# Substitutions in a minibinder against a Marinifilum WG repeat-containing protein

The target is a WG repeat-containing protein from Marinifilum.

Target sequence: MKTLLNLILLVLSSIAVYSQADYRKTYEYGEYQEDWAKVKSITGTYGMIDRSGKEVVPAVYKKIEKFTRDNGNLALVKSITGEYGMIDKNGKEVVPANYSKIGSFNELGKGLALVKSIVGTYGLIDKNGKEVVPANYS

Starting binder sequence: SNLSKEERNSPMFPFLMDIAKLLLKAIDEFVESGSDDTDKFAKEFLASIGMDPNSPPGQHVAEELRMVGEQALKEYREANQ

Predicted structure:
């Protein structure tokens, strides 16, 4: 057990070293926002840089979707464990990547989105990521 | 502490914790499968996190993952003796 834990920590340390700021791929500017380019880290996760090369979204997401008006000008992000969150146009994670599903804010027409927890229960969040109705009643 | 506030806001820490959770799950599945193919274990885990096993970083982490797989099998056997 202790020896296995030490080897797991070694793997995490190596991944942390390799995840820093030396991107395997840089995409074209403008696909998400005019001044942003998507980047892919050597660990295969996605982030965003601005035109100065500053990382405005850390390269820690398995997927970053485009901003849409239907999502209140937020973009869905997916963690490497498959949970969804949302970022704003400043690159801030407004909704933590903790939900198995996040619905559209447009569907309910009240600035609320249906969310599904990792245990399968439902709730409602607002555009600031606050659970107006808790996602877990159990 | 000042460090704990900056560390809690860092996106790297949640990312590494997610990798740890994925690795622990992969280890459990590996030892429960009855397989002893640590090369396959390492390659499948790298694929699950999107790391190219043929790159120099991927080769380095693959070797460490083979060591994880070997040690996991050893500890599993000892626990089931």
């Amino acid at each position: 057990m202790k020896t296995l834990l030490n080897l797991i920590l070694l793997v995490l340390s190596s991944i942390a070293v390799y995840s820093q700021a030396d991107y395997r791929k840089t995409y074209e500017y403008g696909e998400y926002q005019e001044d942003w380019a998507k980047v892919k880290s050597i660990t295969g996760t996605y982030g965003m840089i601005d035109r100065s090369g500053k990382e405005v979204v850390p390269a820690v997401y398995k997927k970053i979707e485009k901003f849409t008006r239907d999502n209140g000008n937020l973009a869905l992000v997916k963690s490497i464990t498959g949970e969804y969150g949302m970022i704003d146009k400043n690159g801030k994670e407004v909704v933590p990547a903790n939900y198995s599903k996040i619905g559209s804010f447009n569907e309910l027409g009240k600035g609320l989105a249906l969310v599904k927890s990792i245990v399968g229960t439902y709730g409602l969040i607002d555009k600031n990521g606050k659970e107006v109705v808790p996602a877990n009643y159990s | 502490s000042n460090l704990s506030k900056e560390e809690r806001n860092s996106p790297m820490f949640p990312f590494l914790m997610d990798i740890a959770k994925l690795l622990l799950k992969a280890i459990d599945e590996f030892v429960e499968s009855g397989s002893d193919d640590t090369d396959k274990f390492a390659k499948e885990f790298l694929a699950s996190i999107g790391m190219d096993p043929n790159s120099p970083p991927g080769q380095h982490v693959a070797e460490e993952l083979r060591m994880v797989g070997e040690q996991a099998l050893k500890e599993y056997r000892e626990a089931n003796q």

All structures and binding changes described here are computational predictions, not experimental observations.

## Binder helices 4 and 2

Trial 1 introduces p.Glu64Gln in binder helix 4, where the glutamate lies against target Leu10 and hydrogen-bonds to target Ser14. In predicted binding, the variant is probably indistinguishable from the starting design, which remains the working design. Gln64 keeps both interactions and also reaches target Val11, while binder His60 loses contact with target Tyr18. A neutral amide can evidently serve the serine hydroxyl, so the negative charge appears dispensable.

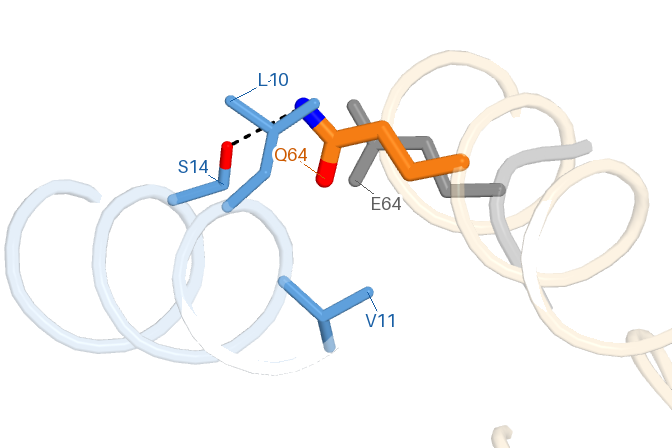
Close-up of p.Glu64Gln with target Leu10, Val11 and Ser14, showing the old side chain in gray, the new one in orange and target residues in blue. The close-ups each come from a single predicted structure, whose polar contacts are dashed; the text follows the consensus of the predictions, so the two can differ.

Trial 2 changes the binder by p.Ile19Val, shortening a helix 2 side chain that sits against target Leu12 and Ile80. No net effect on binding is predicted, and the substitution is set aside. Valine reaches the same partners, suggesting that a smaller branched hydrocarbon is sufficient here.

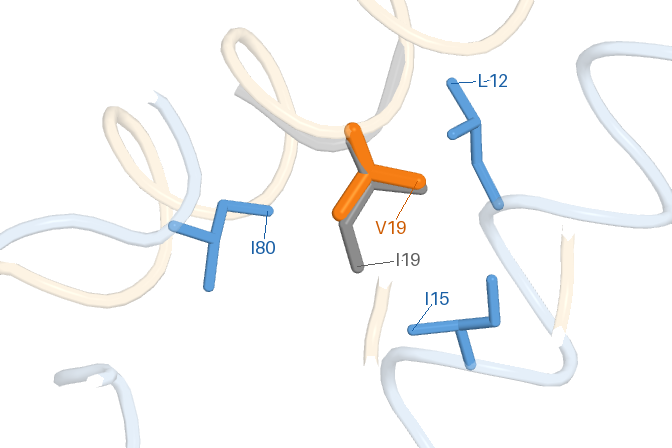
Close-up of p.Ile19Val with target Leu12, Ile15 and Ile80.

Trial 3 tests p.Pro14Lys in helix 2, where the proline makes no lasting contact with the target. The variant is predicted to bind far better and becomes the working design. Lys14 forms a salt bridge with target Glu83 and a hydrogen bond to the backbone of target Ala97, although binder Pro11 loses contact with target Val60. The gain probably comes from placing a long, positively charged side chain within reach of an acidic group. Removing a proline may also help the helix.

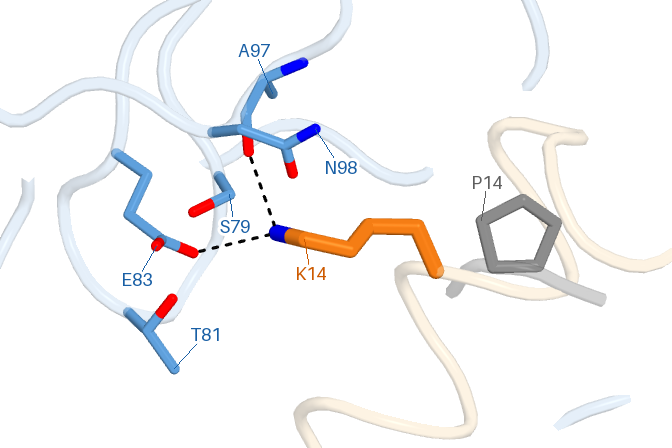
Close-up of p.Pro14Lys with target Ser79, Thr81, Glu83, Ala97 and Asn98.

## The target's N-terminal helix and the surface around Ile80

Trial 4 combines p.Leu23Lys and p.Glu64Lys. Binder Leu23, in helix 2, rests on target Ile8 and Val11, and binder Glu64 contacts target Leu10 and Ser14. The variant is flagged as probably far looser than the working design and is discarded. The model cannot place this binder on the target with confidence, so no new contacts can be described. A charge against the hydrophobic Ile8 and Val11 is a plausible cause, but the two lysines' effects cannot be separated.

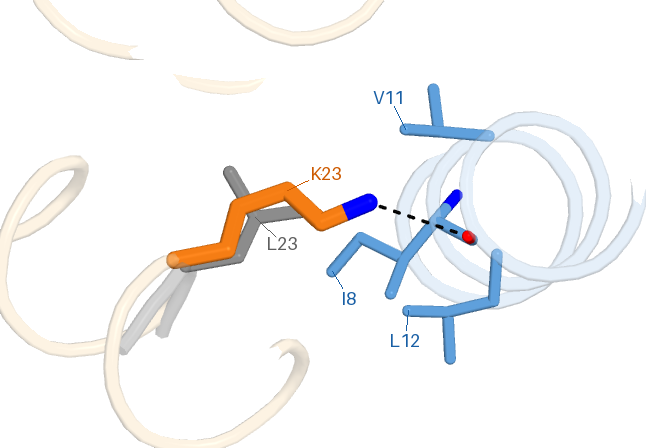
Close-up of p.Leu23Lys with target Ile8, Val11 and Leu12.

Trial 5 alters helix 2 by p.Phe15Gly and p.Leu22Ile. The phenylalanine lies among target Ile15, Thr45, Val60 and Ile80, and the leucine meets target Ile80 and Thr81. A large impairment of binding is predicted, and neither substitution is kept. Ile22 retains the leucine's partners, whereas Gly15 only grazes Ile80. Binder Ile19 and Val61 now touch target Ile15, and binder Met12 leaves target Gln20. Loss of the ring, together with glycine's poor helix propensity, is the likelier explanation, although neither change is tested alone.

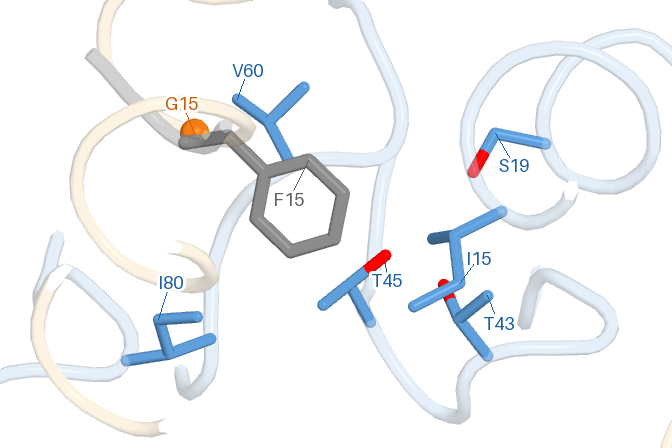
Close-up of p.Phe15Gly with target Ile15, Ser19, Thr43, Thr45, Val60 and Ile80.

Trial 6 pairs p.Phe15Tyr with p.Ile19Val. The ring at binder position 15 contacts target Ile15, Thr45, Val60 and Ile80, and the isoleucine contacts target Leu12 and Ile80. The variant is predicted to bind better, and both substitutions join Lys14 in the working design. Tyr15 preserves the ring's contacts and adds a hydrogen bond to target Thr43. Binder Val19 keeps its partners and, like binder Val61, now meets target Ile15. Because p.Ile19Val alone was neutral in the starting design, the tyrosine hydroxyl is the more likely source of the gain, though a joint effect remains possible.

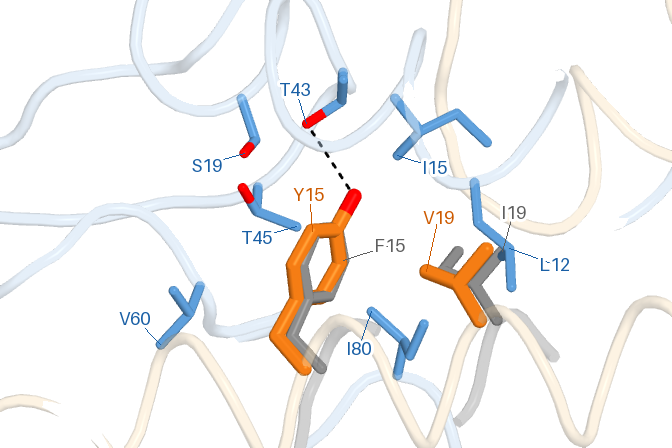
Close-up of p.Phe15Tyr and p.Ile19Val with target Leu12, Ile15, Ser19, Thr43, Thr45, Val60 and Ile80.

Trial 7 makes p.Val68Ser in helix 4, where the valine leans on target Leu7. This variant is probably looser than the working design, according to the model, and is dropped. Ser68 only brushes target Thr3, Leu7 and Leu10. Elsewhere, binder Ile49 gains contact with target Ile80, and the backbone of binder Gly50 loses its hydrogen bond to target Arg24. A small polar side chain probably covers this leucine-rich surface poorly.

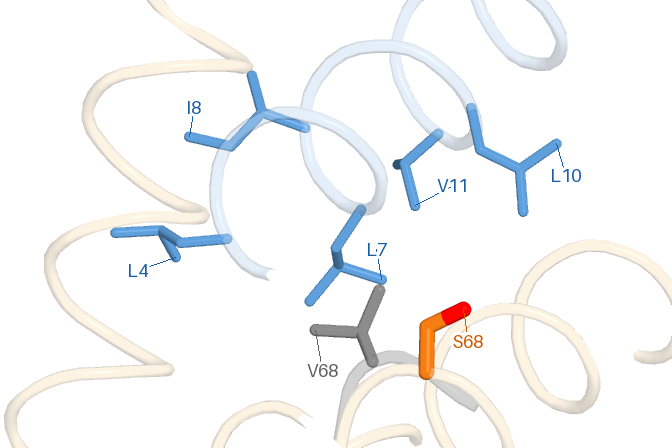
Close-up of p.Val68Ser with target Leu4, Leu7, Ile8, Leu10 and Val11.

Trial 8 changes the binder by p.Tyr15Arg and p.Leu23Ile. The tyrosine contacts target Ile15, Thr45, Val60 and Ile80 and hydrogen-bonds to Thr43, while the leucine covers target Ile8 and Val11. The expected consequence is a large impairment of binding, so the working design stands. Ile23 keeps the same partners. Arg15 hydrogen-bonds to target Ser19 and Thr43, including the Thr43 backbone, and still lies against Thr45, Val60 and Ile80. However, it loses target Ile15, as do binder Val19 and Val61. Extra hydrogen bonds may be poor compensation for replacing a ring with a charged group in largely nonpolar surroundings.

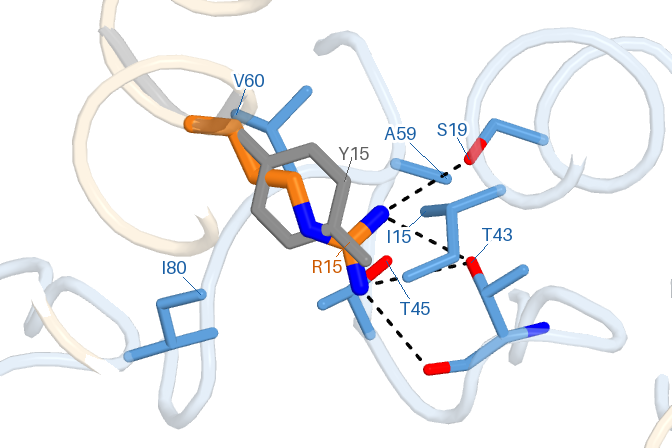
Close-up of p.Tyr15Arg with target Ile15, Ser19, Thr43, Thr45, Ala59, Val60 and Ile80.

## Around target Ser14 and Tyr18

Trial 9 combines p.Met51Gln and p.Glu64Trp. The methionine, in a binder loop, touches target Tyr18 and Thr43, and the glutamate meets target Leu10 and hydrogen-bonds to Ser14. The variant is predicted to bind far worse and is not retained. Gln51 keeps only Thr43, while Trp64 lies on target Leu7 and Leu10 without bonding to Ser14. Binder Val19 also loses target Ile15, and binder Gly50 loses its bond to target Arg24. Either the lost methionine contact with Tyr18 or the exchange of a polar partner for a bulky ring could be responsible.

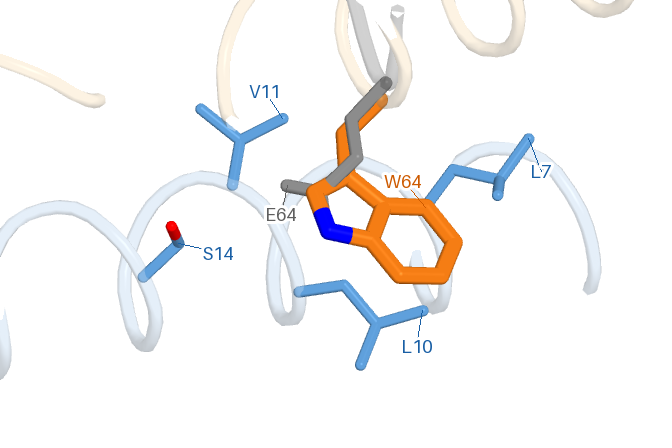
Close-up of p.Glu64Trp with target Leu7, Leu10, Val11 and Ser14.

Trial 10 introduces p.Met51Tyr and p.Val61His. Binder Met51 contacts target Tyr18 and Thr43, and binder Val61, in helix 4, contacts target Ile15 and Tyr18. The prediction marks the pair as probably far looser than the working design, and both are discarded. Tyr51 touches only Thr43. His61 keeps the valine's partners and adds contact and a hydrogen bond with target Ser14. Meanwhile, binder Val19 loses target Ile15, binder Leu23 loses target Val11, and binder His60 no longer hydrogen-bonds to target Tyr18. These scattered losses suggest that the larger rings disturb the fit, though the contribution of each is unresolved.

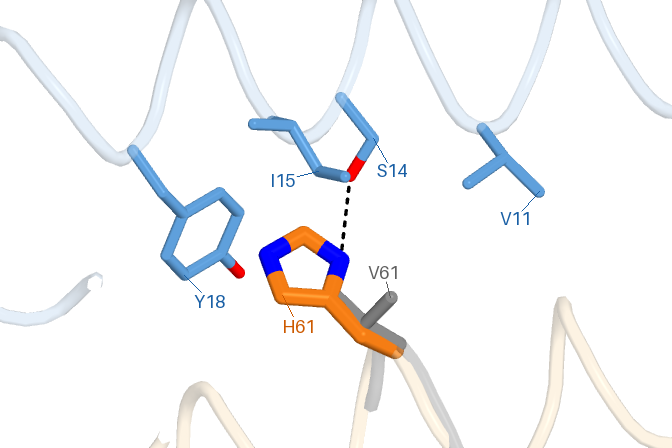
Close-up of p.Val61His with target Val11, Ser14, Ile15 and Tyr18.

## Along the target helix and the neighboring strands

Trial 11 modifies helix 4 by p.Ala72Val and p.Glu75Tyr. Both original residues touch target Leu4, and the glutamate also hydrogen-bonds to its backbone. The model predicts no net effect on binding, and the working design is unchanged. Val72 stays on Leu4, while Tyr75 gives up that residue and rests on target Met1. This end of the interface seems tolerant, although opposing effects could cancel.

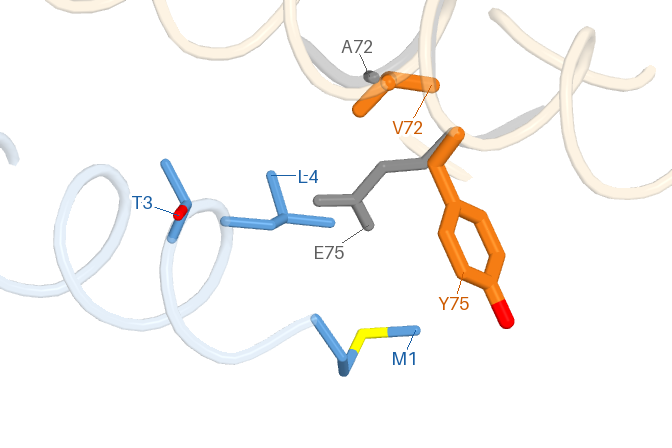
Close-up of p.Glu75Tyr and p.Ala72Val with target Met1, Thr3 and Leu4.

Trial 12 tests p.Leu23Ile alone, at the binder position facing target Ile8 and Val11. The variant is predicted to bind about as well and is not adopted. Ile23 holds both contacts and extends to target Leu12, so either hydrophobic isomer appears suitable. This result points to p.Tyr15Arg as the main cause of the loss in trial 8.

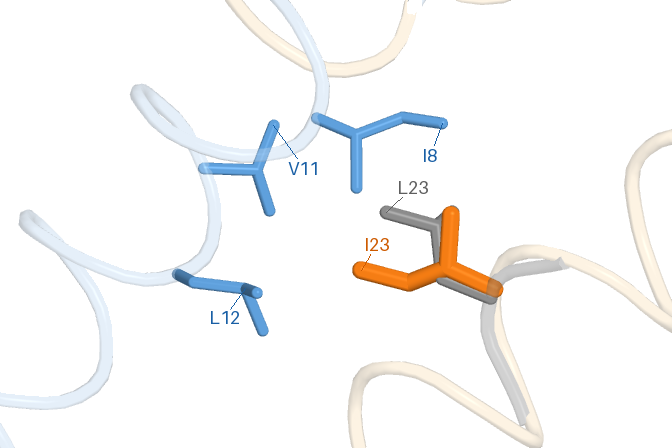
Close-up of p.Leu23Ile with target Ile8, Val11 and Leu12.

Trial 13 pairs p.Ala20Ile with p.Ile49Phe. The alanine, in helix 2, touches target Leu12, and the isoleucine, in helix 3, only skims target Ile15 and Thr43. Predicted binding is probably indistinguishable from that of the working design, which stays in place. Ile20 remains on Leu12, and Phe49 settles against Ile15, Thr43 and Ile80. Binder Tyr15 gains target Ser19 and binder Leu16 gains target Leu12, but binder Val61 loses target Ile15. The contacts do not clearly explain why the added packing brings no benefit.

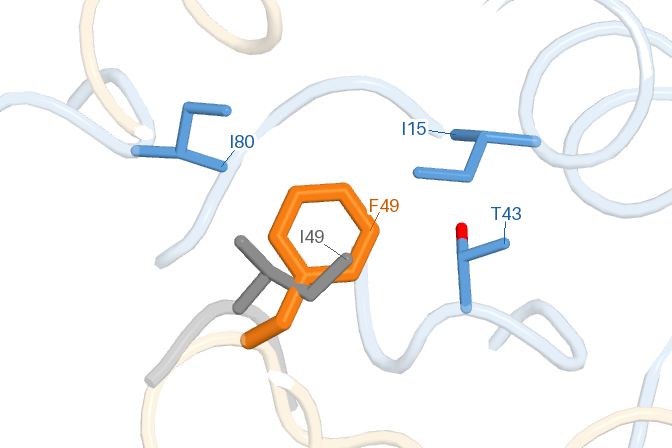
Close-up of p.Ile49Phe with target Ile15, Thr43 and Ile80.

Trial 14 changes the binder by p.Val68Ile, enlarging the side chain that rests on target Leu7. No net effect on binding is expected, and valine is retained. Ile68 contacts target Leu7, Ile8 and Val11, while binder Val61 loses target Ile15. Taken with the serine result, this suggests that position 68 needs a hydrophobic side chain and that valine is large enough.

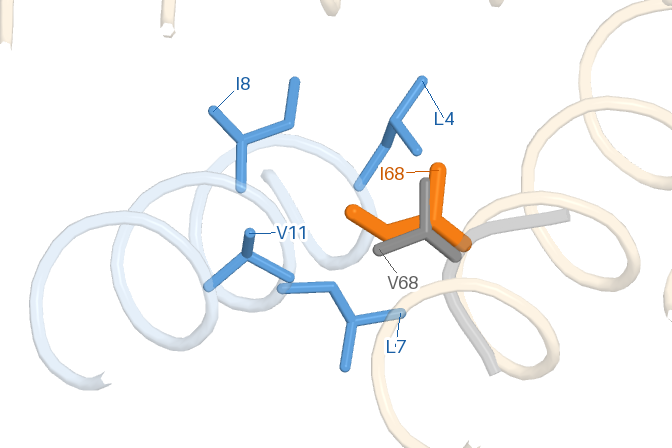
Close-up of p.Val68Ile with target Leu4, Leu7, Ile8 and Val11.

Trial 15 makes p.Pro11Phe in helix 2, where the proline touches target Pro58 and Glu93. The variant is predicted to bind about as well and is not carried forward. Phe11 adds target Val60 and Tyr61 to those partners. Binder Leu3 reaches target Pro58, and binder Arg8 forms a salt bridge with target Glu55. However, binder Lys14 loses its interactions with target Glu83 and Ala97, which may offset the gains.

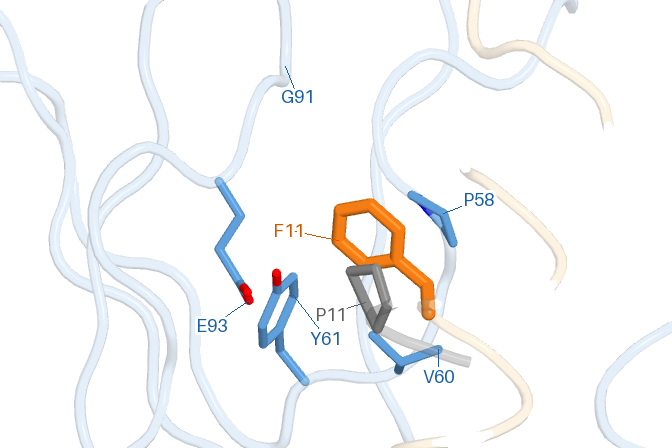
Close-up of p.Pro11Phe with target Pro58, Val60, Tyr61, Gly91 and Glu93.

Trial 16 introduces p.Met67Ala in helix 4, where the methionine lies on target Leu7. The variant is probably indistinguishable from the working design in modelled binding, and methionine stays. Ala67 still touches Leu7, suggesting that the longer side chain contributes little.

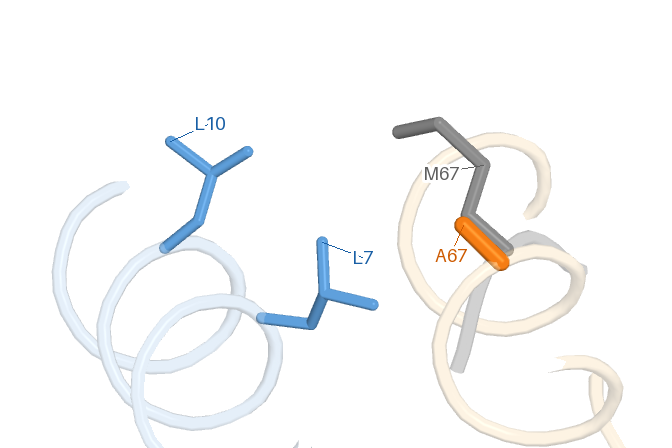
Close-up of p.Met67Ala with target Leu7 and Leu10.

## The resulting interface

The best design is that of trial 6, carrying p.Pro14Lys, p.Phe15Tyr and p.Ile19Val. It is predicted to bind far better than the starting design, and its interface is modelled with confidence.

Final binder sequence: SNLSKEERNSPMFKYLMDVAKLLLKAIDEFVESGSDDTDKFAKEFLASIGMDPNSPPGQHVAEELRMVGEQALKEYREANQ

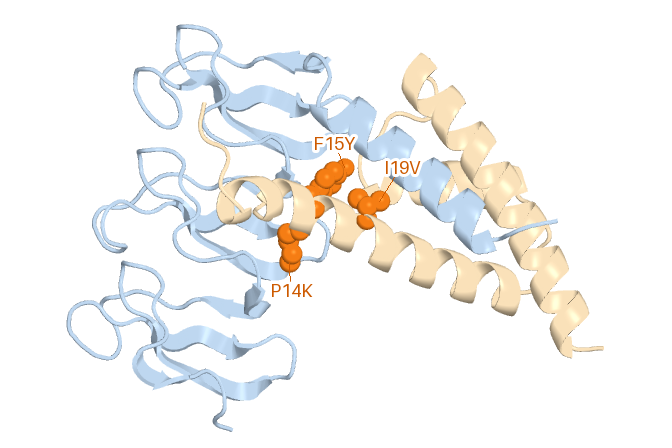
The whole final complex, with the target in pale blue, the binder in pale orange and the side chains that differ from the start as orange spheres.

The predictions favor a binder that covers the target's hydrophobic N-terminal helix and the neighboring surface around Ile80, with well-placed polar groups alongside. The clearest preferences are lysine at binder position 14, reaching target Glu83 and the Ala97 backbone, and an aromatic ring at position 15. Tyrosine, which also bonds to target Thr43, appears the best ring tested.

Medium-sized hydrophobic side chains suit the target helix: valine or isoleucine at binder positions 19 and 68, and leucine or isoleucine at 23. Glutamate or glutamine at 64 supplies a partner for target Ser14. Binder Met51 and Val61, beside target Tyr18, are best preserved, although the evidence comes only from paired substitutions. Positions 11, 20, 49, 67, 72 and 75 tolerate the changes tried without predicted benefit.

The predictions argue against arginine at binder position 15 and serine at 68. Less certainly, because their effects are not isolated, they disfavor glycine at 15, lysine at 23, lysine or tryptophan at 64, glutamine or tyrosine at 51, and histidine at 61. Additional contacts offer little predicted advantage when they displace existing ones.